Interviewer: Let's open on a lysine of the target, one that sits where an exposed strand runs into a helix. Which protein is it in, and what are the two sequences?

Designer: The target is the nucleoid-associated protein DESAMIL20_827 from Desulfurella, and the binder is a 73-residue minibinder.

Target sequence: MTKGFGGFDMNSLMSQAKKMQKEIERIQQEAAKEITQVSVGGGMITVSANGDGEVVEIKISKELLSDDVEMLEDLLLSGVNEAIRKAKEKVKEKMSALTGGISIPGL

Starting binder sequence: SPPPPEIVIDLTPHRDADGRLKITIPLRYEDDGVVTEMEITYPLPDTPDGRPNTNEPILEAVRAFIAEIKRRQ

This is the structural model for those sequences.
């Protein structure tokens, strides 16, 4: 085994890479369980989504039942899209912070 | 991360025994302590990118739920 001046060590580099891979896997598993909640229409519709981009809950206030259905549909669609977008954005931000801004294929 | 919400329901499209892709949509409404809940299942077509569009089924589920709430009132 030859040790170069300056402290570079192939075993250390491979250990760091393995540790990073395990951390990425951990964050992906935790992000799938994390719930992101958004509200639209001043709180009249609340939508919750997970890190896989799946909507898990929709709550609708009774105030929307007295409005026309077109307004309710527009708010619902907006809330669903925003919840999914934000939930996925959180996962991307966590991955970007870990990798220094470099996308990892398959993530 | 925050604790799970009071209801966690899987909205992931799933296949039934016939292999048809479906989504189940939970809906909840509360007025004066009276809770109305419904789960509505809709068929979905497969999509080329593997990410089925759930917006139309969600809108249809909301319409059916509003009709049910108004029927009970």
């Amino acid at each position: 085994m030859t040790k170069g001046f300056g402290g570079f060590d192939m075993n250390s580099l491979m250990s760091q890479a393995k540790k990073m891979q395990k951390e990425i896997e951990r964050i992906q598993q935790e992000a799938a369980k994390e719930i992101t909640q958004v509200s639209v229409g001043g709180g009249m519709i609340t939508v919750s989504a997970n890190g896989d981009g799946e909507v898990v809950e929709i709550k609708i206030s009774k105030e929307l039942l007295s409005d026309d259905v077109e307004m309710l549909e527009d708010l619902l669609l907006s809330g669903v899209n925003e919840a999914i977008r934000k939930a996925k954005e959180k996962v991307k931000e966590k991955m970007s912070a870990l990798t220094g801004g470099i996308s990892i294929p398959g993530l | 991360s925050p604790p799970p919400p009071e209801i966690v329901i899987d909205l992931t499209p799933h296949r039934d025994a016939d292999g048809r892709l479906k989504i189940t949509i939970p809906l909840r409404y509360e007025d004066d302590g009276v809770v109305t809940e419904m789960e509505i299942t809709y068929p979905l077509p497969d999509t080329p990118d593997g990410r089925p569009n759930t917006n139309e089924p969600i809108l249809e589920a909301v319409r059916a739920f509003i009709a049910e709430i108004k029927r009970r009132q």

Interviewer: And the lysine?

Designer: It is the target's K62. Before it runs a strand, V56 to S61, that alternates greasy and charged or polar residues. Beyond it, helices offer leucines (L65, L72, L76, L77) with an acid, E73, among them. So the site mixes an exposed strand edge, a greasy helical surface and scattered charges. Every pose and every verdict on binding here is a computed prediction, drawn from a modelled interface and not from a measurement.

Interviewer: Take the binder's L11, in its first strand. If the binder carried L11E, would its binding to the target get stronger?

Designer: The starting design has no pose worth trusting, so what L11 touches is unknown. No, binding is predicted to weaken instead, and the start remains the running best. The mutant has no reliable pose either. A likely reason is that an acid replaces a greasy side chain that prefers to be buried.

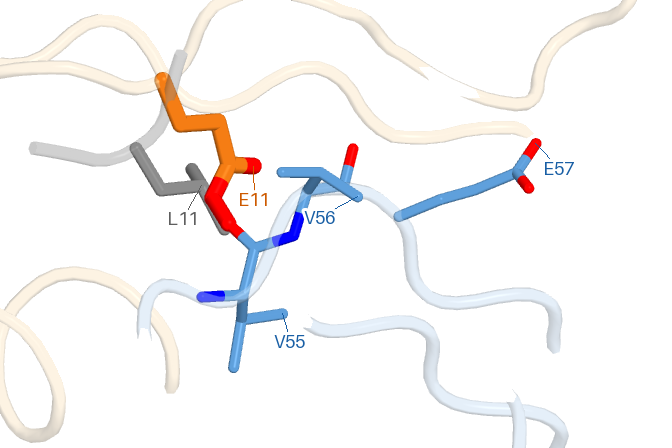
Close-up of L11E, with the old side chain in gray, the new one in orange and the target's V55, V56 and E57 in blue. Dashes in these pictures mark polar contacts in a single prediction; some don't hold up in repeat predictions, and the text doesn't count them.

Interviewer: Now I69, near the end of the binder's helix. Could I69G give the binder a tighter hold on the target?

Designer: I69's contacts can't be read from the start. No, the model expects a looser hold, so the running best doesn't change. The mutant's contacts are just as unclear. Glycine removes the whole greasy side chain and tends to loosen a helix, and either could plausibly cost binding.

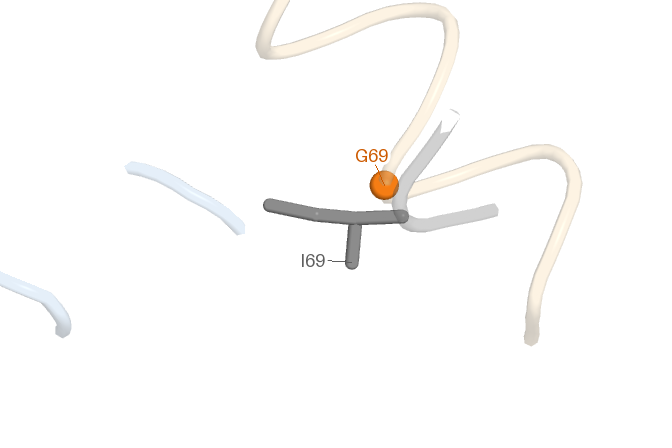
Close-up of I69G, with the old binder laid onto the new pose and no target residue close enough to be drawn.

Interviewer: Back to the first strand, with two replacements together. Does binding survive I9E/T12N intact?

Designer: Neither I9 nor T12 has a contact that can be trusted beforehand. No, binding is predicted to weaken, and the start is kept. The new side chains have no dependable contacts. Swapping greasy I9 for an acid is the more drastic change, but the two replacements came together, so the blame can't be divided.

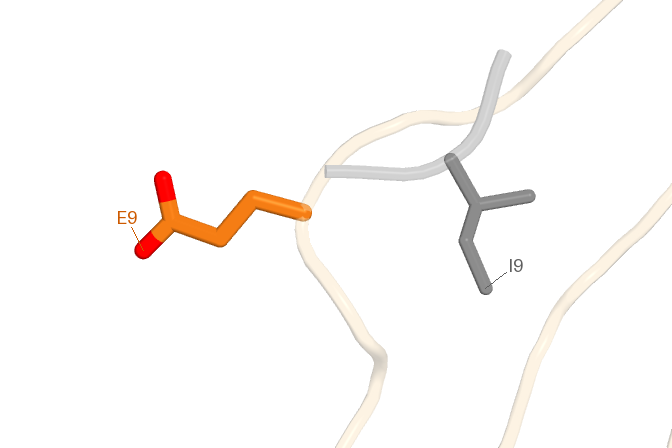
Close-up of I9E, with the old binder laid onto the new pose and no target residue close enough to be drawn.

Interviewer: Next, one replacement in the second strand and one in the helix. Rate Y29K/R63Q: helps, hurts, or neutral?

Designer: What Y29 and R63 touch is still unknown. Hurts, by the prediction, so the running best stands. The contacts after the change are no clearer. The pair gives up an aromatic ring at one site and a positive charge at the other, and which loss matters more isn't shown.

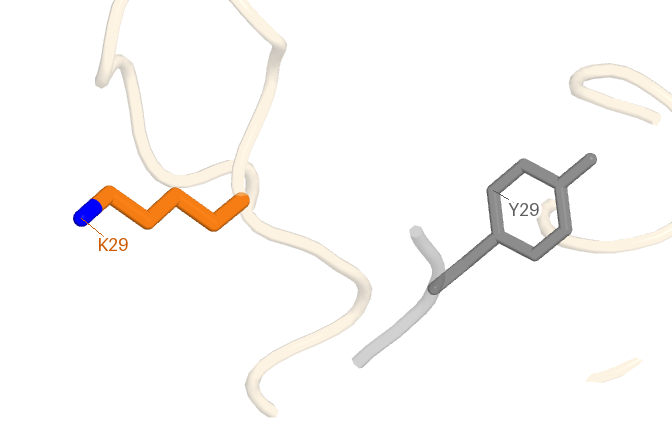
Close-up of Y29K, with the old binder laid onto the new pose and no target residue close enough to be drawn.

Interviewer: Y29 again, this time with its neighbour D31. True or false: the Y29R/D31R variant binds the target less tightly than the running best does?

Designer: Neither residue has a readable contact in the start. True, it is predicted to bind less tightly, and it is dropped. No reliable pose appears. Two new positive charges on a strand that may lie near the target's K62 would be expected to repel it, though that rests on an uncertain placement.

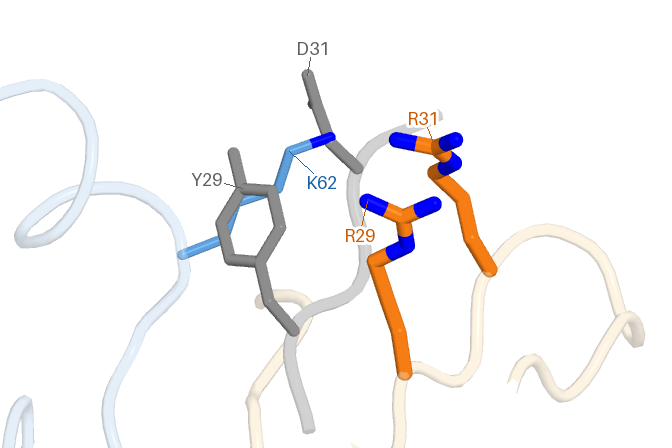
Close-up of Y29R and D31R, with the old binder laid onto the new pose and the target's K62 drawn.

Interviewer: In the middle of the helix, does the V62S variant bind the target more tightly than the running best does?

Designer: V62's contacts are unresolved. No, less tightly, according to the model, and the start carries on. S62 has no trustworthy contacts to compare. Serine is smaller and more polar than valine, a poor exchange if this face of the helix meets the target's greasy residues.

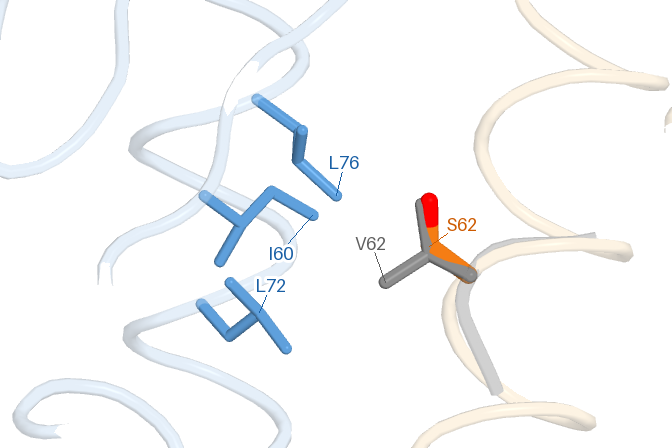
Close-up of V62S, with the target's I60, L72 and L76 drawn.

Interviewer: Two leucines now, one in the strand and one in the helix. If the binder carried L11M/L59Y, would its binding get stronger?

Designer: Neither leucine's contacts are known yet. No, it is predicted to weaken, and the running best is unchanged. The new contacts are equally obscure. Both newcomers are still largely greasy, so loss of greasiness is a weak explanation. Shape may matter, but the pair can't be separated.

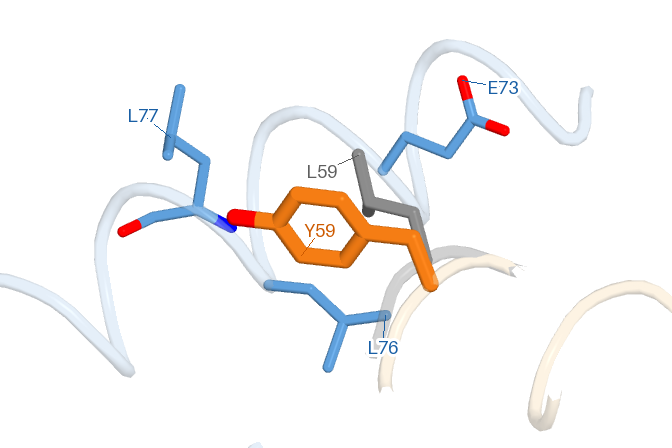
Close-up of L59Y, with the target's E73, L76 and L77 drawn.

Interviewer: R28 sits in the second strand, just before Y29. Could R28G give the binder a tighter hold?

Designer: R28 has no dependable contact. No, the hold is predicted to stay similar, and with nothing gained the start is kept. The mutant's pose is no clearer. The simplest inference is that R28's side chain contributes little here.

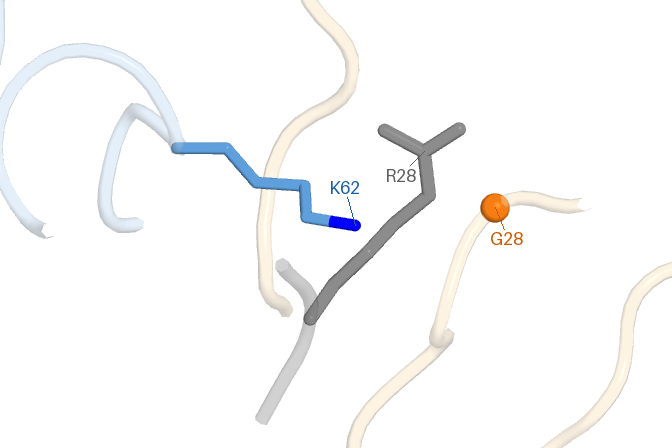
Close-up of R28G, with the old binder laid onto the new pose and the target's K62 drawn.

Interviewer: E6 lies at the beginning of the first strand. Does binding survive E6Q intact?

Designer: E6's contacts can't be read either. Yes, and it improves by a large margin in the prediction, so E6Q becomes the running best. A pose can now be read, with Q6 packed against the target's K59. Charge alone doesn't explain this, since an acid should suit a lysine at least as well as a neutral amide does.

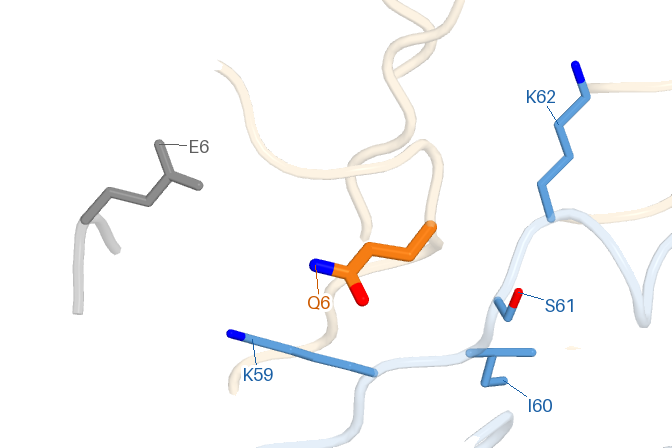
Close-up of E6Q, with the old binder laid onto the new pose and the target's K59, I60, S61 and K62 drawn.

Interviewer: With Q6 in place, move to the third strand. Rate T36I: helps, hurts, or neutral?

Designer: T36 makes no lasting contact with the target. Helps, the model says, and T36I is carried forward on top of E6Q. I36 doesn't reach the target either, so the contacts leave the gain unexplained. An effect within the binder itself is possible.

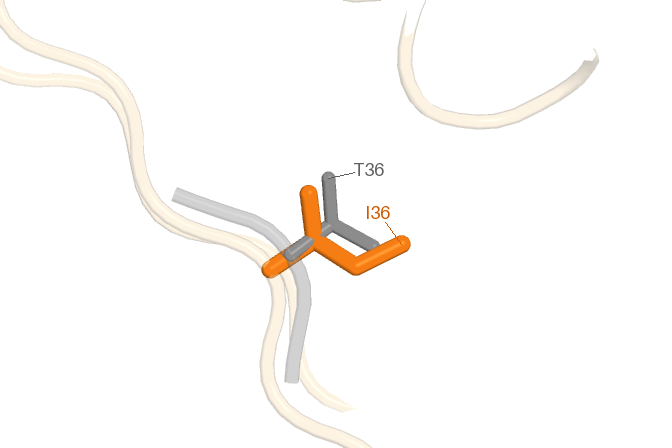
Close-up of T36I, with no target residue close enough to be drawn.

Interviewer: On the helix, E60 is next to L59. True or false: the E60R variant binds less tightly than the running best does?

Designer: E60 has no steady contact with the target. True, and the predicted loss is large, so E60 stays. R60 makes no steady contact either, while the neighbouring L59 picks up packing on the target's L76. That extra greasy contact doesn't account for a loss, and the cause remains open.

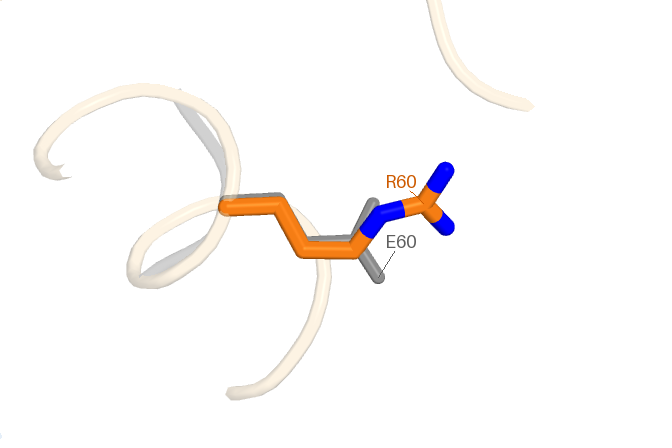
Close-up of E60R, with no target residue close enough to be drawn.

Interviewer: Position 6 once more. Does the Q6H variant bind more tightly than the running best does?

Designer: Q6 packs on the target's K59. No, far less tightly in the prediction, and Q6 is retained. H6 only grazes K59, I60 and S61. The binder's D10 also moves away from the target's E57, which should ease a repulsion, so that shift doesn't explain the loss. Histidine's bulkier ring may simply fit less well than glutamine.

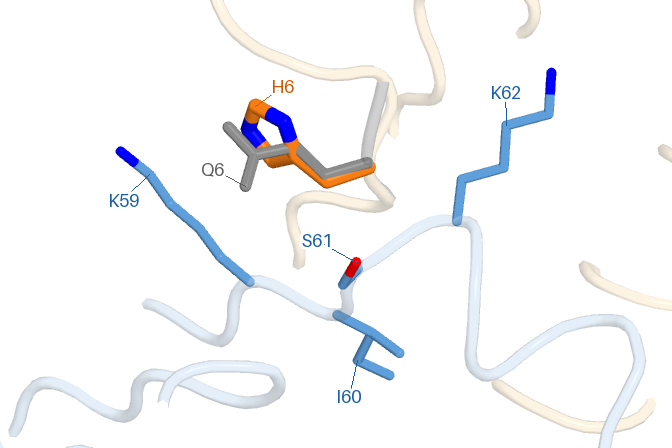
Close-up of Q6H, with the target's K59, I60, S61 and K62 drawn.

Interviewer: Now a loop residue and a helix residue together. If the binder carried R51D/L59R, would its binding get stronger?

Designer: R51 lies near the target's K88, positive beside positive, while L59 packs on E73 and L77. No, it is predicted to weaken greatly, and the mutant is set aside. Its pose can no longer be trusted. Putting a charge where L59 met greasy L77 is a plausible cause, but R51D changed too and may share the blame.

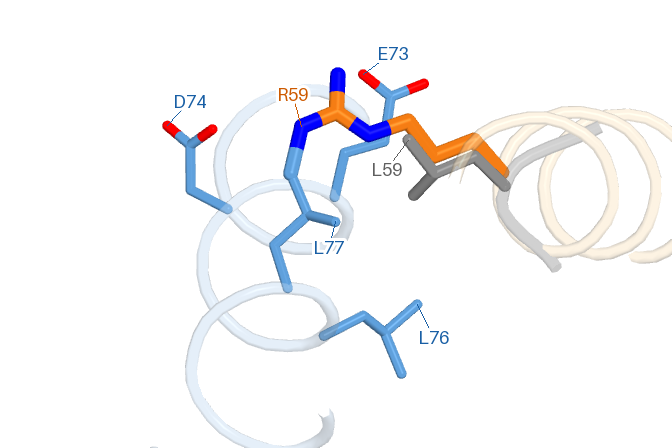
Close-up of L59R, with the target's E73, D74, L76 and L77 drawn.

Interviewer: Near the front of the binder there is P4, and on the helix R63. Could P4F/R63H give a tighter hold?

Designer: P4 has no steady contact, while R63 forms a salt bridge with the target's E73. No, a much looser hold is predicted, and both old residues stay. F4 skims S61 and K62, and H63 has only a faint touch on E73. L59 gains L76, but L11 loses its packing on V56. Losing the salt bridge likely hurts, though P4F may contribute.

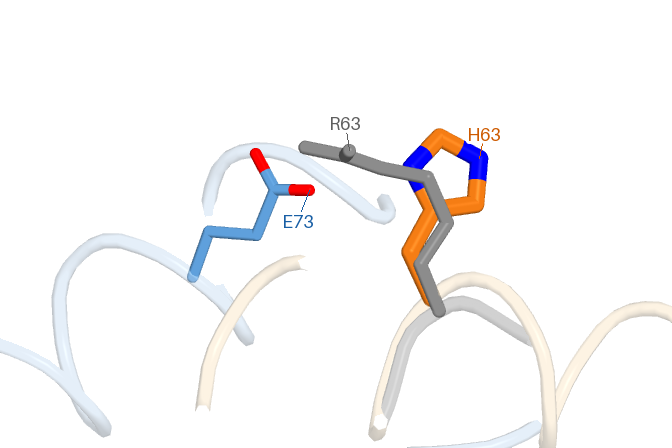
Close-up of R63H, with the target's E73 drawn.

Interviewer: The same two positions, with different replacements. Does binding survive P4Q/R63K intact?

Designer: The starting point is the same: P4 free of steady contact, R63 bridged to E73. No, it is predicted to weaken, and the running best holds. Q4 finds no steady contact, K63 only brushes L72, and the binder settles in a different pose. Lysine keeps the positive charge but not the bridge, so charge alone seems insufficient, with P4Q again a possible contributor.

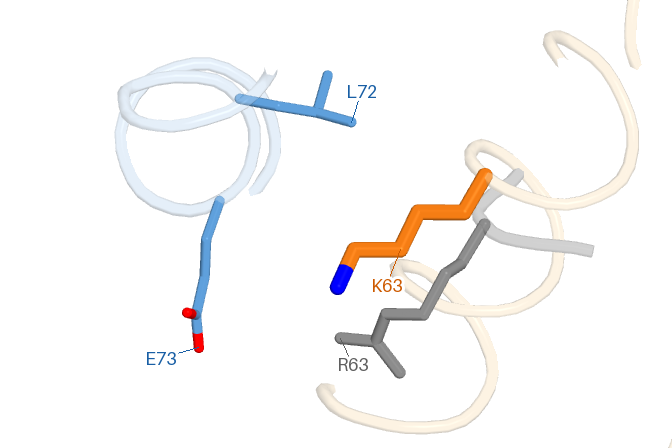
Close-up of R63K, with the target's L72 and E73 drawn.

Interviewer: One replacement at the end of the first strand and one in a loop. Rate P13E/P45A: helps, hurts, or neutral?

Designer: Neither proline has a steady contact with the target. Helps, by the prediction, and the pair joins E6Q and T36I in the running best. E13 packs on the target's E54, acid beside acid, which ought to be unfavourable. Elsewhere, R51 now packs on G53 and E54, and the binder's I58 on V80. Those added contacts may outweigh the clash of charges, but the pair can't be split.

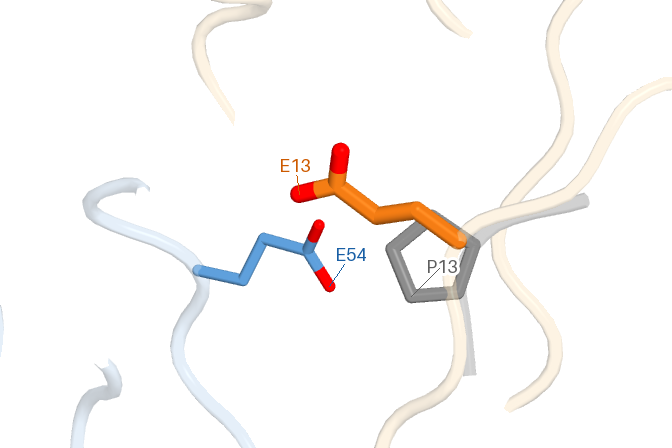
Close-up of P13E, with the target's E54 drawn.

Interviewer: So which design finishes as the overall best?

Designer: The one carrying E6Q/T36I/P13E/P45A, predicted to bind far better than the start, and with a confident modelled interface.

Final binder sequence: SPPPPQIVIDLTEHRDADGRLKITIPLRYEDDGVVIEMEITYPLADTPDGRPNTNEPILEAVRAFIAEIKRRQ

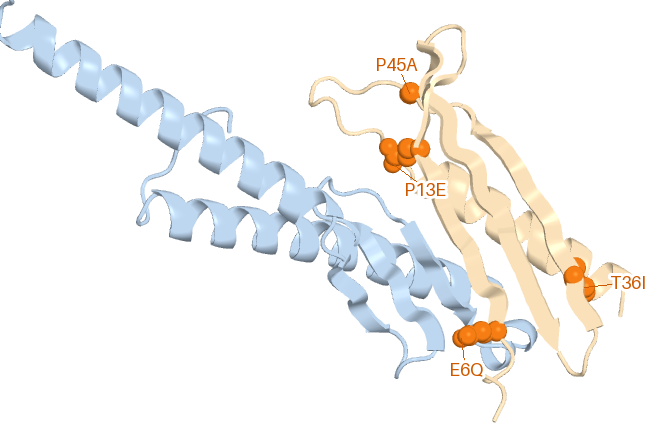
The whole final complex, with the target in pale blue, the binder in pale orange and the side chains that differ from the start as orange spheres.

Interviewer: What does this target want from a binder?

Designer: The predictions favor a strand laid along the target's own. The backbones of P5, I7, I9 and L11 hydrogen-bond with K62, I60, I58 and V56. L11 should stay greasy: an acid there is predicted to weaken binding, and methionine fails too, though alongside L59Y. I9 probably wants the same, since its acid was tried only with T12N. At position 6, glutamine is favored over both glutamate and histidine.

Interviewer: And the helix?

Designer: It needs greasy side chains at I58, L59, V62, I66 and I69, facing L65, L72, L76, L77 and V80. Serine at 62 and glycine at 69 are each predicted to hurt on their own. Tyrosine or arginine at 59 also does worse, but only in pairs. R63 is best left as arginine, bridging E73. Glutamine, histidine and lysine all fall short there, each with a second replacement present.

Interviewer: What about K62 and the loops?

Designer: Y29 packs on K62 and L65, and D31 forms a salt bridge with K62, so an aromatic and an acid look suitable, and extra positive charge there looks unwise. R51's side chain hydrogen-bonds to the backbone of G53, a reason to keep it, though its only replacement came with L59R. Position 28 tolerates glycine, at least in the starting design. E60 should stay and T36I is worth keeping, even though neither touches the target and the contacts don't say why. Avoid polar or charged residues on the greasy helix face, and don't read E13 beside E54 as a rule that acids belong together.